# Minibinder variants against phosphoribosyltransferase

The target is a phosphoribosyltransferase.

Target sequence: MSDDKVDRVAEIRRALAVSAGGYLRNPIREQSATCRTCTTPVNGYDRCYPCNQLHTTFGIADLVVPLTYGIEGEQSHFLVRHYKDDQDAAVRQRLTVVMNRLLFLGIVMHEPCIERKIGQPVDRRLAVPSLSGRSGVHPFIEMTTNMHATGPSPLLVPAPGASSARIVSASQFNLAPETDLTGEHVLILDDTWTRGSRTQSAALALRRYGAKYVSVMVVSRYLKPSYDENAKFIKERLRRDYDPYICPVTGGDCP

Starting binder: MSKAFKEWSKKSPPKIREIVFLLFMIKIAKSMLKAAIKVGDKEDIKDFRDEIKVYKKELKKVIAS

Folding the sequences together gives this model.
């Protein structure tokens, strides 16, 4: 890594810790305490129920890497809810900077960690588009384009007749243009993981185009305190300030 | 889904694999709906009911095709 890139990473780590470290929360990766896939709390299980039912389904993502928790009712969730469409442009700009820094750090420092876990370099990155019918370019797509995290072509696009419901289906997305991904390791980028329906649908779709490995980097893993297990986990485990040196792939040191 | 069942389903015609997948997704969504009802999360209740409705509609379409 070049000296200029080392300096940028150090600056971004400092900026994240100073400006957002009070509300960002490192995903915890601990056997029997958090889901091996999505890092939601579990009570002695390897995976949460949805991820456990899906983890042996052919074509779902091989590795899922959240960068922070998004806790409903807290600033960590406000970040991912408001960076794209808050009425105040200054708020959108400030929050987009935090989103951008998280994703930049994730890609520059931890894509190699993903590659080590999978055993193959990432051949391309694709952002997951909105299924809501939003007009114009979605702010997350704009962000990934502007930081050169994704190429201009091909793109994941909503398939004709795609549902806005949180379903898992290979039929939700197409590549535009259709592109042969045979043998590739594709890294999917998304802003939010609620149950992973949209990103797992994208993974299934990419398998149809021949992708060999599919990894996911998602900025925020959503947690609802309304579920008692989540409330307990938030209280007991998510009260430390964000540490920008913890690897989101392992929950500790880079592999 | 057991390893044996997944290996069997890989050998099945595409239509049968889709039916099996949709039945499993409906089962998952119903279990999650039950949990949402237990805690009274109205947003999740609506979301899971909508999800089940979509899977059931797709299941009917696949069976009829």
């Amino acid at each position: 890594m070049s000296d200029d890139k080392v300096d940028r990473v150090a600056e971004i780590r400092r900026a994240l810790a100073v400006s957002a470290g009070g509300y960002l929360r490192n995903p915890i990766r601990e056997q029997s305490a958090t889901c091996r896939t999505c890092t939601t709390p579990v009570n002695g299980y390897d995976r949460c129920y949805p991820c456990n039912q899906l983890h042996t389904t052919f074509g779902i993502a091989d590795l899922v890497v959240p960068l922070t928790y998004g806790i409903e009712g807290e600033q960590s969730h406000f970040l991912v809810r408001h960076y794209k469409d808050d009425q105040d442009a200054a708020v959108r700009q400030r929050l987009t900077v935090v989103m951008n820094r998280l994703l930049f750090l994730g890609i520059v420092m931890h894509e190699p960690c993903i590659e080590r876990k999978i055993g193959q370099p990432v051949d391309r990155r694709l952002a997951v588009p909105s299924l809501s019918g939003r007009s114009g370019v979605h702010p997350f797509i704009e962000m990934t384009t502007n930081m050169h995290a994704t190429g201009p072509s091909p793109l994941l696009v909503p398939a004709p007749g795609a549902s806005s419901a949180r379903i898992v289906s290979a039929s939700q997305f197409n590549l535009a243009p259709e592109t042969d991904l045979t043998g590739e390791h594709v890294l999917i980028l998304d802003d939010t993981w609620t149950r992973g329906s949209r990103t797992q649908s994208a993974a299934l779709a990419l398998r149809r185009y021949g992708a060999k490995y599919v990894s996911v980097m998602v900025v925020s893993r959503y947690l609802k305190p309304s579920y008692d297990e989540n409330a307990k986990f938030i209280k007991e485990r998510l009260r430390r300030d964000y540490d920008p040196y913890i690897c989101p792939v392992t929950g500790g040191d880079c592999p | 889904m057991s390893k044996a069942f997944k290996e069997w389903s890989k050998k099945s015609p595409p239509k049968i694999r889709e039916i099996v997948f949709l039945l499993f997704m409906i089962k998952i969504a119903k279990s999650m709906l039950k949990a949402a009802i237990k805690v009274g999360d109205k947003e999740d209740i609506k979301d899971f009911r909508d999800e089940i409705k979509v899977y059931k509609k797709e299941l009917k379409k696949v069976i009829a095709s």

All structures here are predictions, and each effect on binding is computed from the modelled interface rather than measured.

Design 1. The starting binder is the first reference. With phenylalanine in place of its Tyr55, in helix 3, predicted binding is much weaker. The tyrosine rests against target Ile167 and hydrogen-bonds to the backbone of target Val168. Phenylalanine lacks the hydroxyl for that bond, which may be why the variant has no reliable docking position.

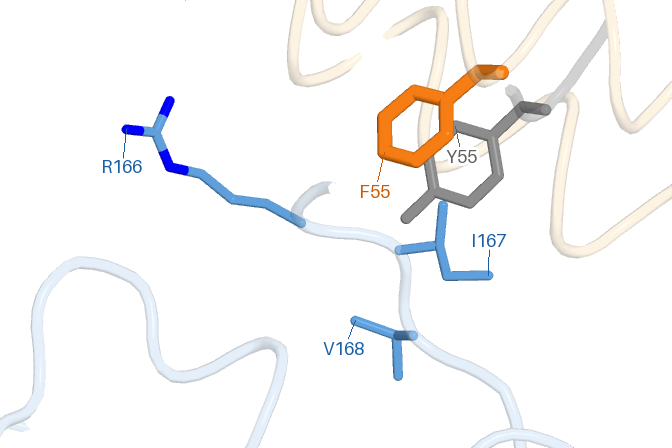
Phenylalanine (orange, new) in place of binder Tyr55 (gray, old), with target Arg166, Ile167 and Val168 (blue). These views use one predicted model apiece and draw its polar contacts as dashes; a bond that most other predictions lack is treated as absent in the text.

Design 2. Tyrosine in place of loop residue Asp41, with threonine in place of Val54 in helix 3, is expected to give a much weaker binder. Asp41 forms a salt bridge with target Lys224 and a hydrogen bond with target Ser226, while Val54 meets target Ile167. The mutations remove a charge and make a hydrophobic contact more polar. No dependable complex is modelled, and either could be responsible.

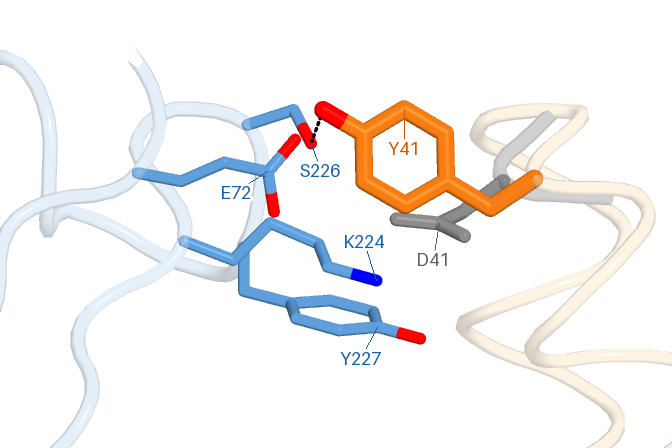
Tyrosine in place of binder Asp41, with target Glu72, Lys224, Ser226 and Tyr227.

Design 3. A binder with tryptophan in place of Glu51, in helix 3, is predicted to bind far more weakly. The glutamate lies along target Arg166 and Ile167 and pairs with target Arg195. The large indole may not fit there, although the variant's placement is too uncertain to show this.

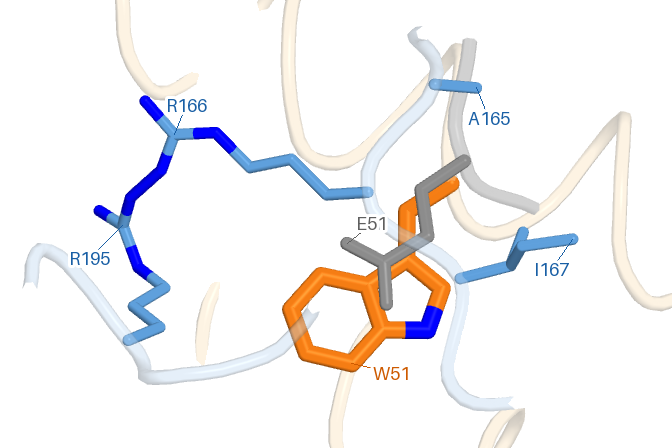
Tryptophan in place of binder Glu51, with target Ala165, Arg166, Ile167 and Arg195.

Design 4. Leucine in place of Lys10, in helix 1, combined with phenylalanine in place of Tyr55, is far inferior by the score. Leucine does not sustain the lysine's contact with target Phe58. Phe55 still touches target Ile167 but loses the backbone hydrogen bond. Binder Phe21 and Phe24 now reach target Phe58, apparently without compensating. Design 1 suggests that the missing hydroxyl could alone explain the drop.

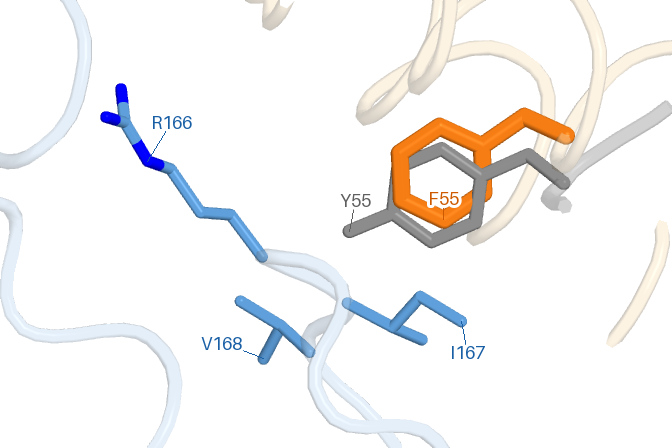
Phenylalanine in place of binder Tyr55, beside target Arg166, Ile167 and Val168.

Design 5. Arginine in place of Lys6, in helix 1, leaves predicted binding about the same. Both long, positive side chains lean on target Thr56, and the starting binder remains the reference.

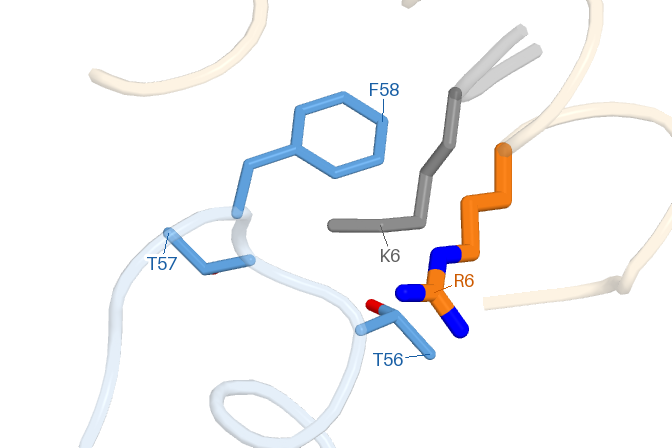
Arginine in place of binder Lys6, with target Thr56, Thr57 and Phe58.

Design 6. Glutamine in place of Lys6 is roughly level with the reference by the score and is not kept. The shorter, neutral side chain only grazes target Thr56, so neither that contact nor the charge seems to matter much.

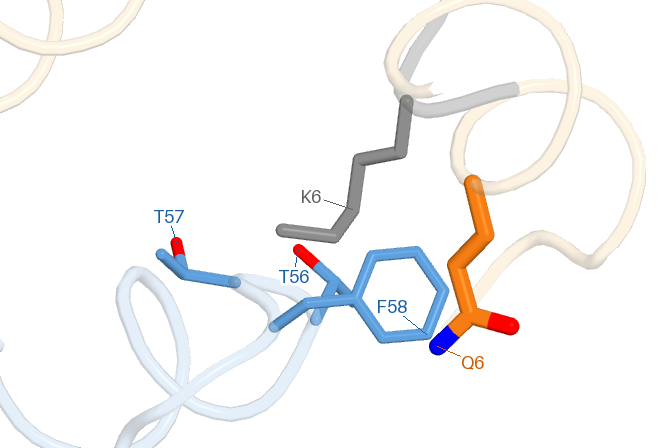
Glutamine in place of binder Lys6, with target Thr56, Thr57 and Phe58.

Design 7. With lysine in place of Ala35, in helix 2, predicted binding is stronger. Alanine hardly reaches target Tyr227, whereas lysine lies against it and forms a salt bridge with target Asp228. A hydrocarbon stem with a positive tip suits this aromatic and acidic pair. That gain apparently outweighs nearby losses, including binder Asp41's hydrogen bond to target Ser226 and binder Glu43's salt bridge to target Lys224. This design becomes the reference.

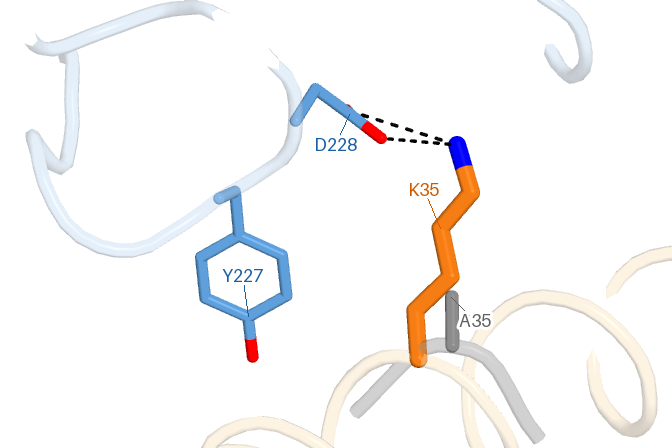
Lysine in place of binder Ala35, with target Tyr227 and Asp228.

Design 8. Helix 3 takes tyrosine in place of Asp50 and leucine in place of Glu51, and the result is predicted to bind much more weakly. Asp50 only skims target Ala165, while Glu51 pairs with target Arg195. Bulky, uncharged residues may sit poorly beside these arginine-bearing target loops, but there is no trustworthy model of the complex, and the two effects cannot be separated.

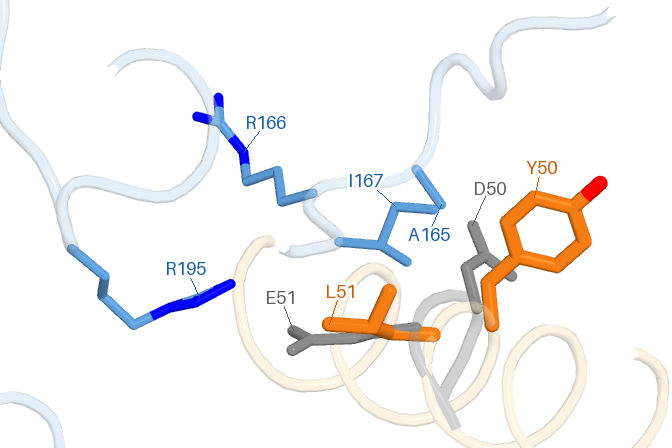
Tyrosine in place of binder Asp50 and leucine in place of Glu51, overlaid on the reference pose, with target Ala165, Arg166, Ile167 and Arg195.

Design 9. Serine in place of Val39, in helix 2, is expected to make a weaker binder. Valine sits against target Ser226 and Tyr227; serine hydrogen-bonds to the first and still touches the second. However, binder Lys35 loses contact with target Tyr227, and binder Met32 with target Pro50. The new bond seems to be worth less than the lost packing.

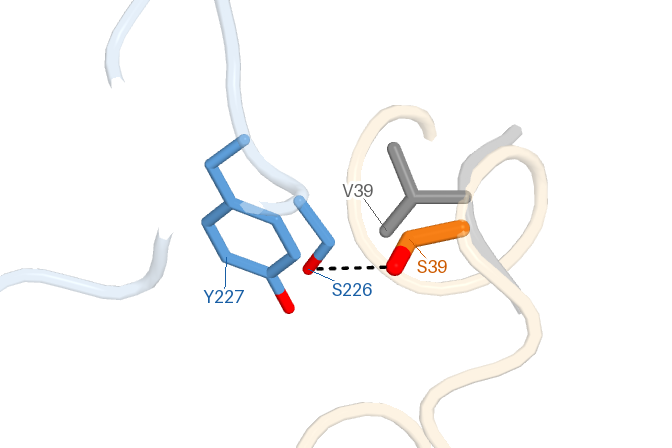
Serine in place of binder Val39, with target Ser226 and Tyr227.

Design 10. Methionine in place of Ala36, in helix 2, makes predicted binding much weaker. Methionine presses on target Tyr227, which alanine only brushes, but binder Val39 comes away from target Ser226 and Tyr227. The longer side chain probably crowds out its neighbor's contacts.

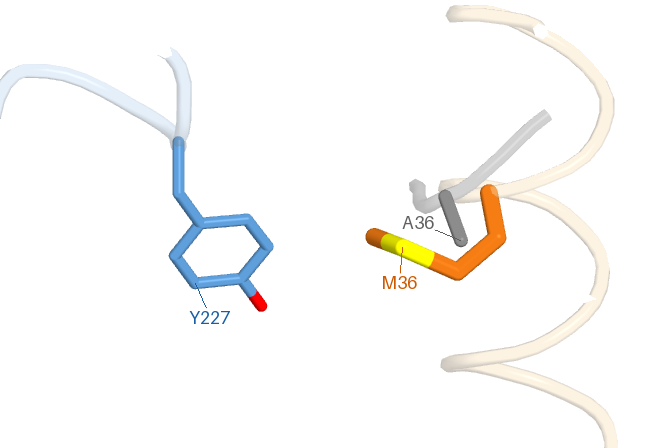
Methionine in place of binder Ala36, with target Tyr227.

Design 11. With tyrosine in place of Phe24, in helix 2, the design is predicted to bind about as tightly as the reference. The ring exchanges a marginal contact with target Gln53 for packing against target Phe58, and binder Phe21 switches from target Thr57 to Phe58. This looks like an even trade, and the mutation is not kept.

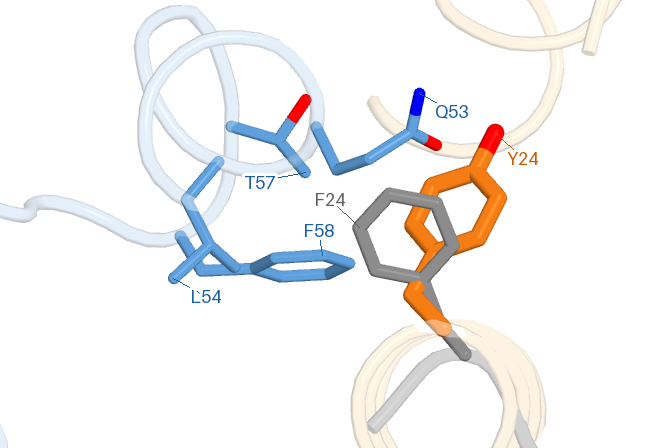
Tyrosine in place of binder Phe24, with target Gln53, Leu54, Thr57 and Phe58.

Design 12. Phenylalanine in place of Ile28, in helix 2, and histidine in place of Tyr55 leave predicted binding essentially unchanged, so the reference stands. The binder shifts on the target. Phe28 retains isoleucine's contacts with target Tyr49 and Pro50 but not Gln53. His55 nestles against target Ile167 and Val168 without the backbone hydrogen bond. That bond thus seems dispensable in this arrangement, though which mutation compensates is unknown.

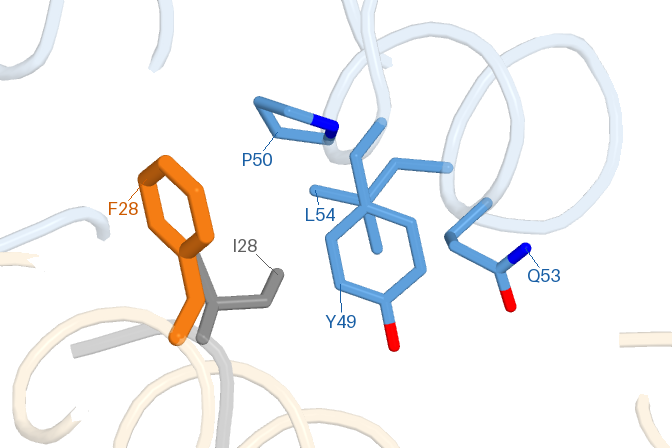
Phenylalanine in place of binder Ile28, with target Tyr49, Pro50, Gln53 and Leu54.

Design 13. Valine in place of Ala36, together with lysine in place of Glu51, is far inferior by the score. No reliable binding position emerges. Lysine would put a positive charge where glutamate meets target Arg166 and Arg195, and valine adds bulk beside target Tyr227. Repulsion, crowding or both may be at work.

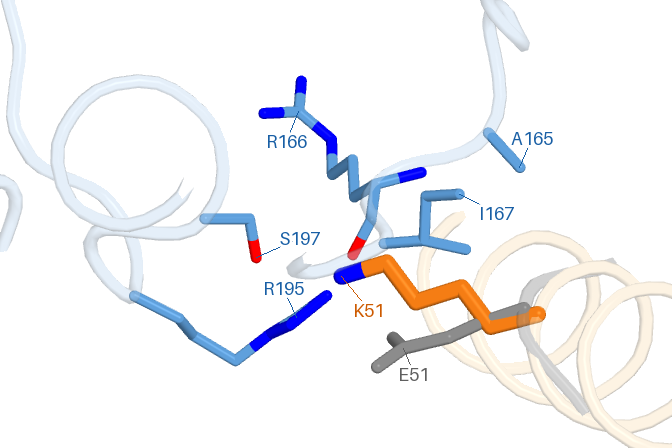
Lysine in place of binder Glu51, overlaid on the reference pose, with target Arg166, Ile167, Arg195 and Ser197.

Design 14. With tryptophan in place of Tyr55, the design is expected to be a much weaker binder. The bigger ring probably cannot reproduce tyrosine's fit against target Ile167 and the Val168 backbone, but the modelled complex is too uncertain to confirm it.

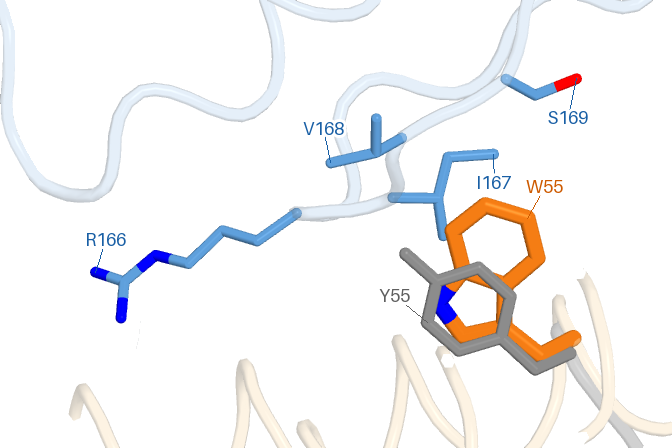
Tryptophan in place of binder Tyr55, with target Arg166, Ile167, Val168 and Ser169.

Design 15. A binder with alanine in place of Glu51 is predicted to bind more tightly. Alanine gives up the salt bridge to target Arg195 and only lightly touches target Ala165, Arg166 and Ile167. Binder Asp44 now pairs with that arginine instead. Binder Phe21 also gains target Leu204, and binder Ile28 trades target Tyr49 for Leu54. A small residue may let the helices settle in a way that tryptophan, leucine and lysine would not. This design, which retains Lys35, becomes the reference.

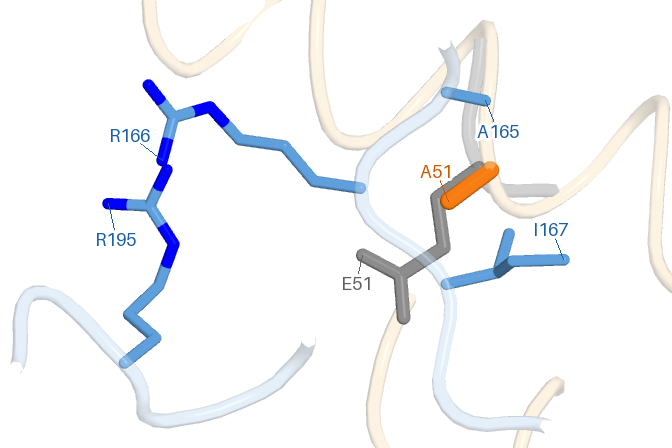
Alanine in place of binder Glu51, with target Ala165, Arg166, Ile167 and Arg195.

Design 16. Helix 1 takes arginine in place of Lys6 and leucine in place of Ser9, and predicted binding is stronger. Serine scarcely meets target Thr57, whereas leucine covers both Thr57 and Phe58. Arg6 stays peripheral, grazing target His55 and Thr57. Target Gln53 also gains packing from binder Phe24 and a hydrogen bond from binder Lys27. Design 5 hints that leucine matters more, but its background differs and leucine is never tested alone. Both mutations are kept.

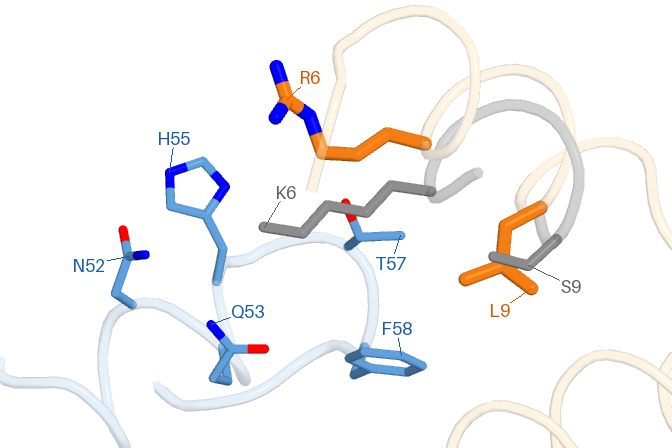
Arginine in place of binder Lys6 and leucine in place of Ser9, with target Gln53, His55, Thr57 and Phe58.

Design 16 is the best overall. It carries Arg6, Leu9, Lys35 and Ala51, has a confidently modelled interface, and is predicted to bind far more tightly than the starting binder.

Final binder: MSKAFREWLKKSPPKIREIVFLLFMIKIAKSMLKKAIKVGDKEDIKDFRDAIKVYKKELKKVIAS

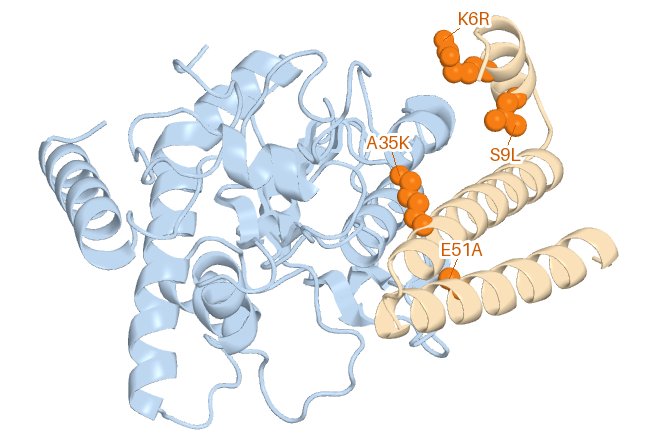
The final complex, with the target pale blue, the binder pale orange and the side chains that differ from the start as orange spheres.

The predictions favor a binder with a hydrophobic face against the target's stretch from Tyr49 to Phe58. Binder Leu9, Phe21, Phe24, Met25, Ile28 and Met32 supply much of it, with Phe21 and Met25 also reaching target Val168. At the target loop from Ser226 to Asp228, the models prefer a long, positive side chain at binder position 35, nonpolar valine at 39 and small alanine at 36. Binder Asp41, Asp44 and Asp47 together offer negative charges to target Lys224, Arg195 and Arg166, although none is tested alone. Beside target Ile167 and Val168, the favored binder residues are alanine at 51 and a hydrogen-bonding tyrosine at 55.

The predictions argue against bulk at binder positions 36 and 51, serine at 39, phenylalanine or tryptophan at 55 and, less certainly, a positive charge at 51. Positions 6 and 24 tolerate the substitutions tried.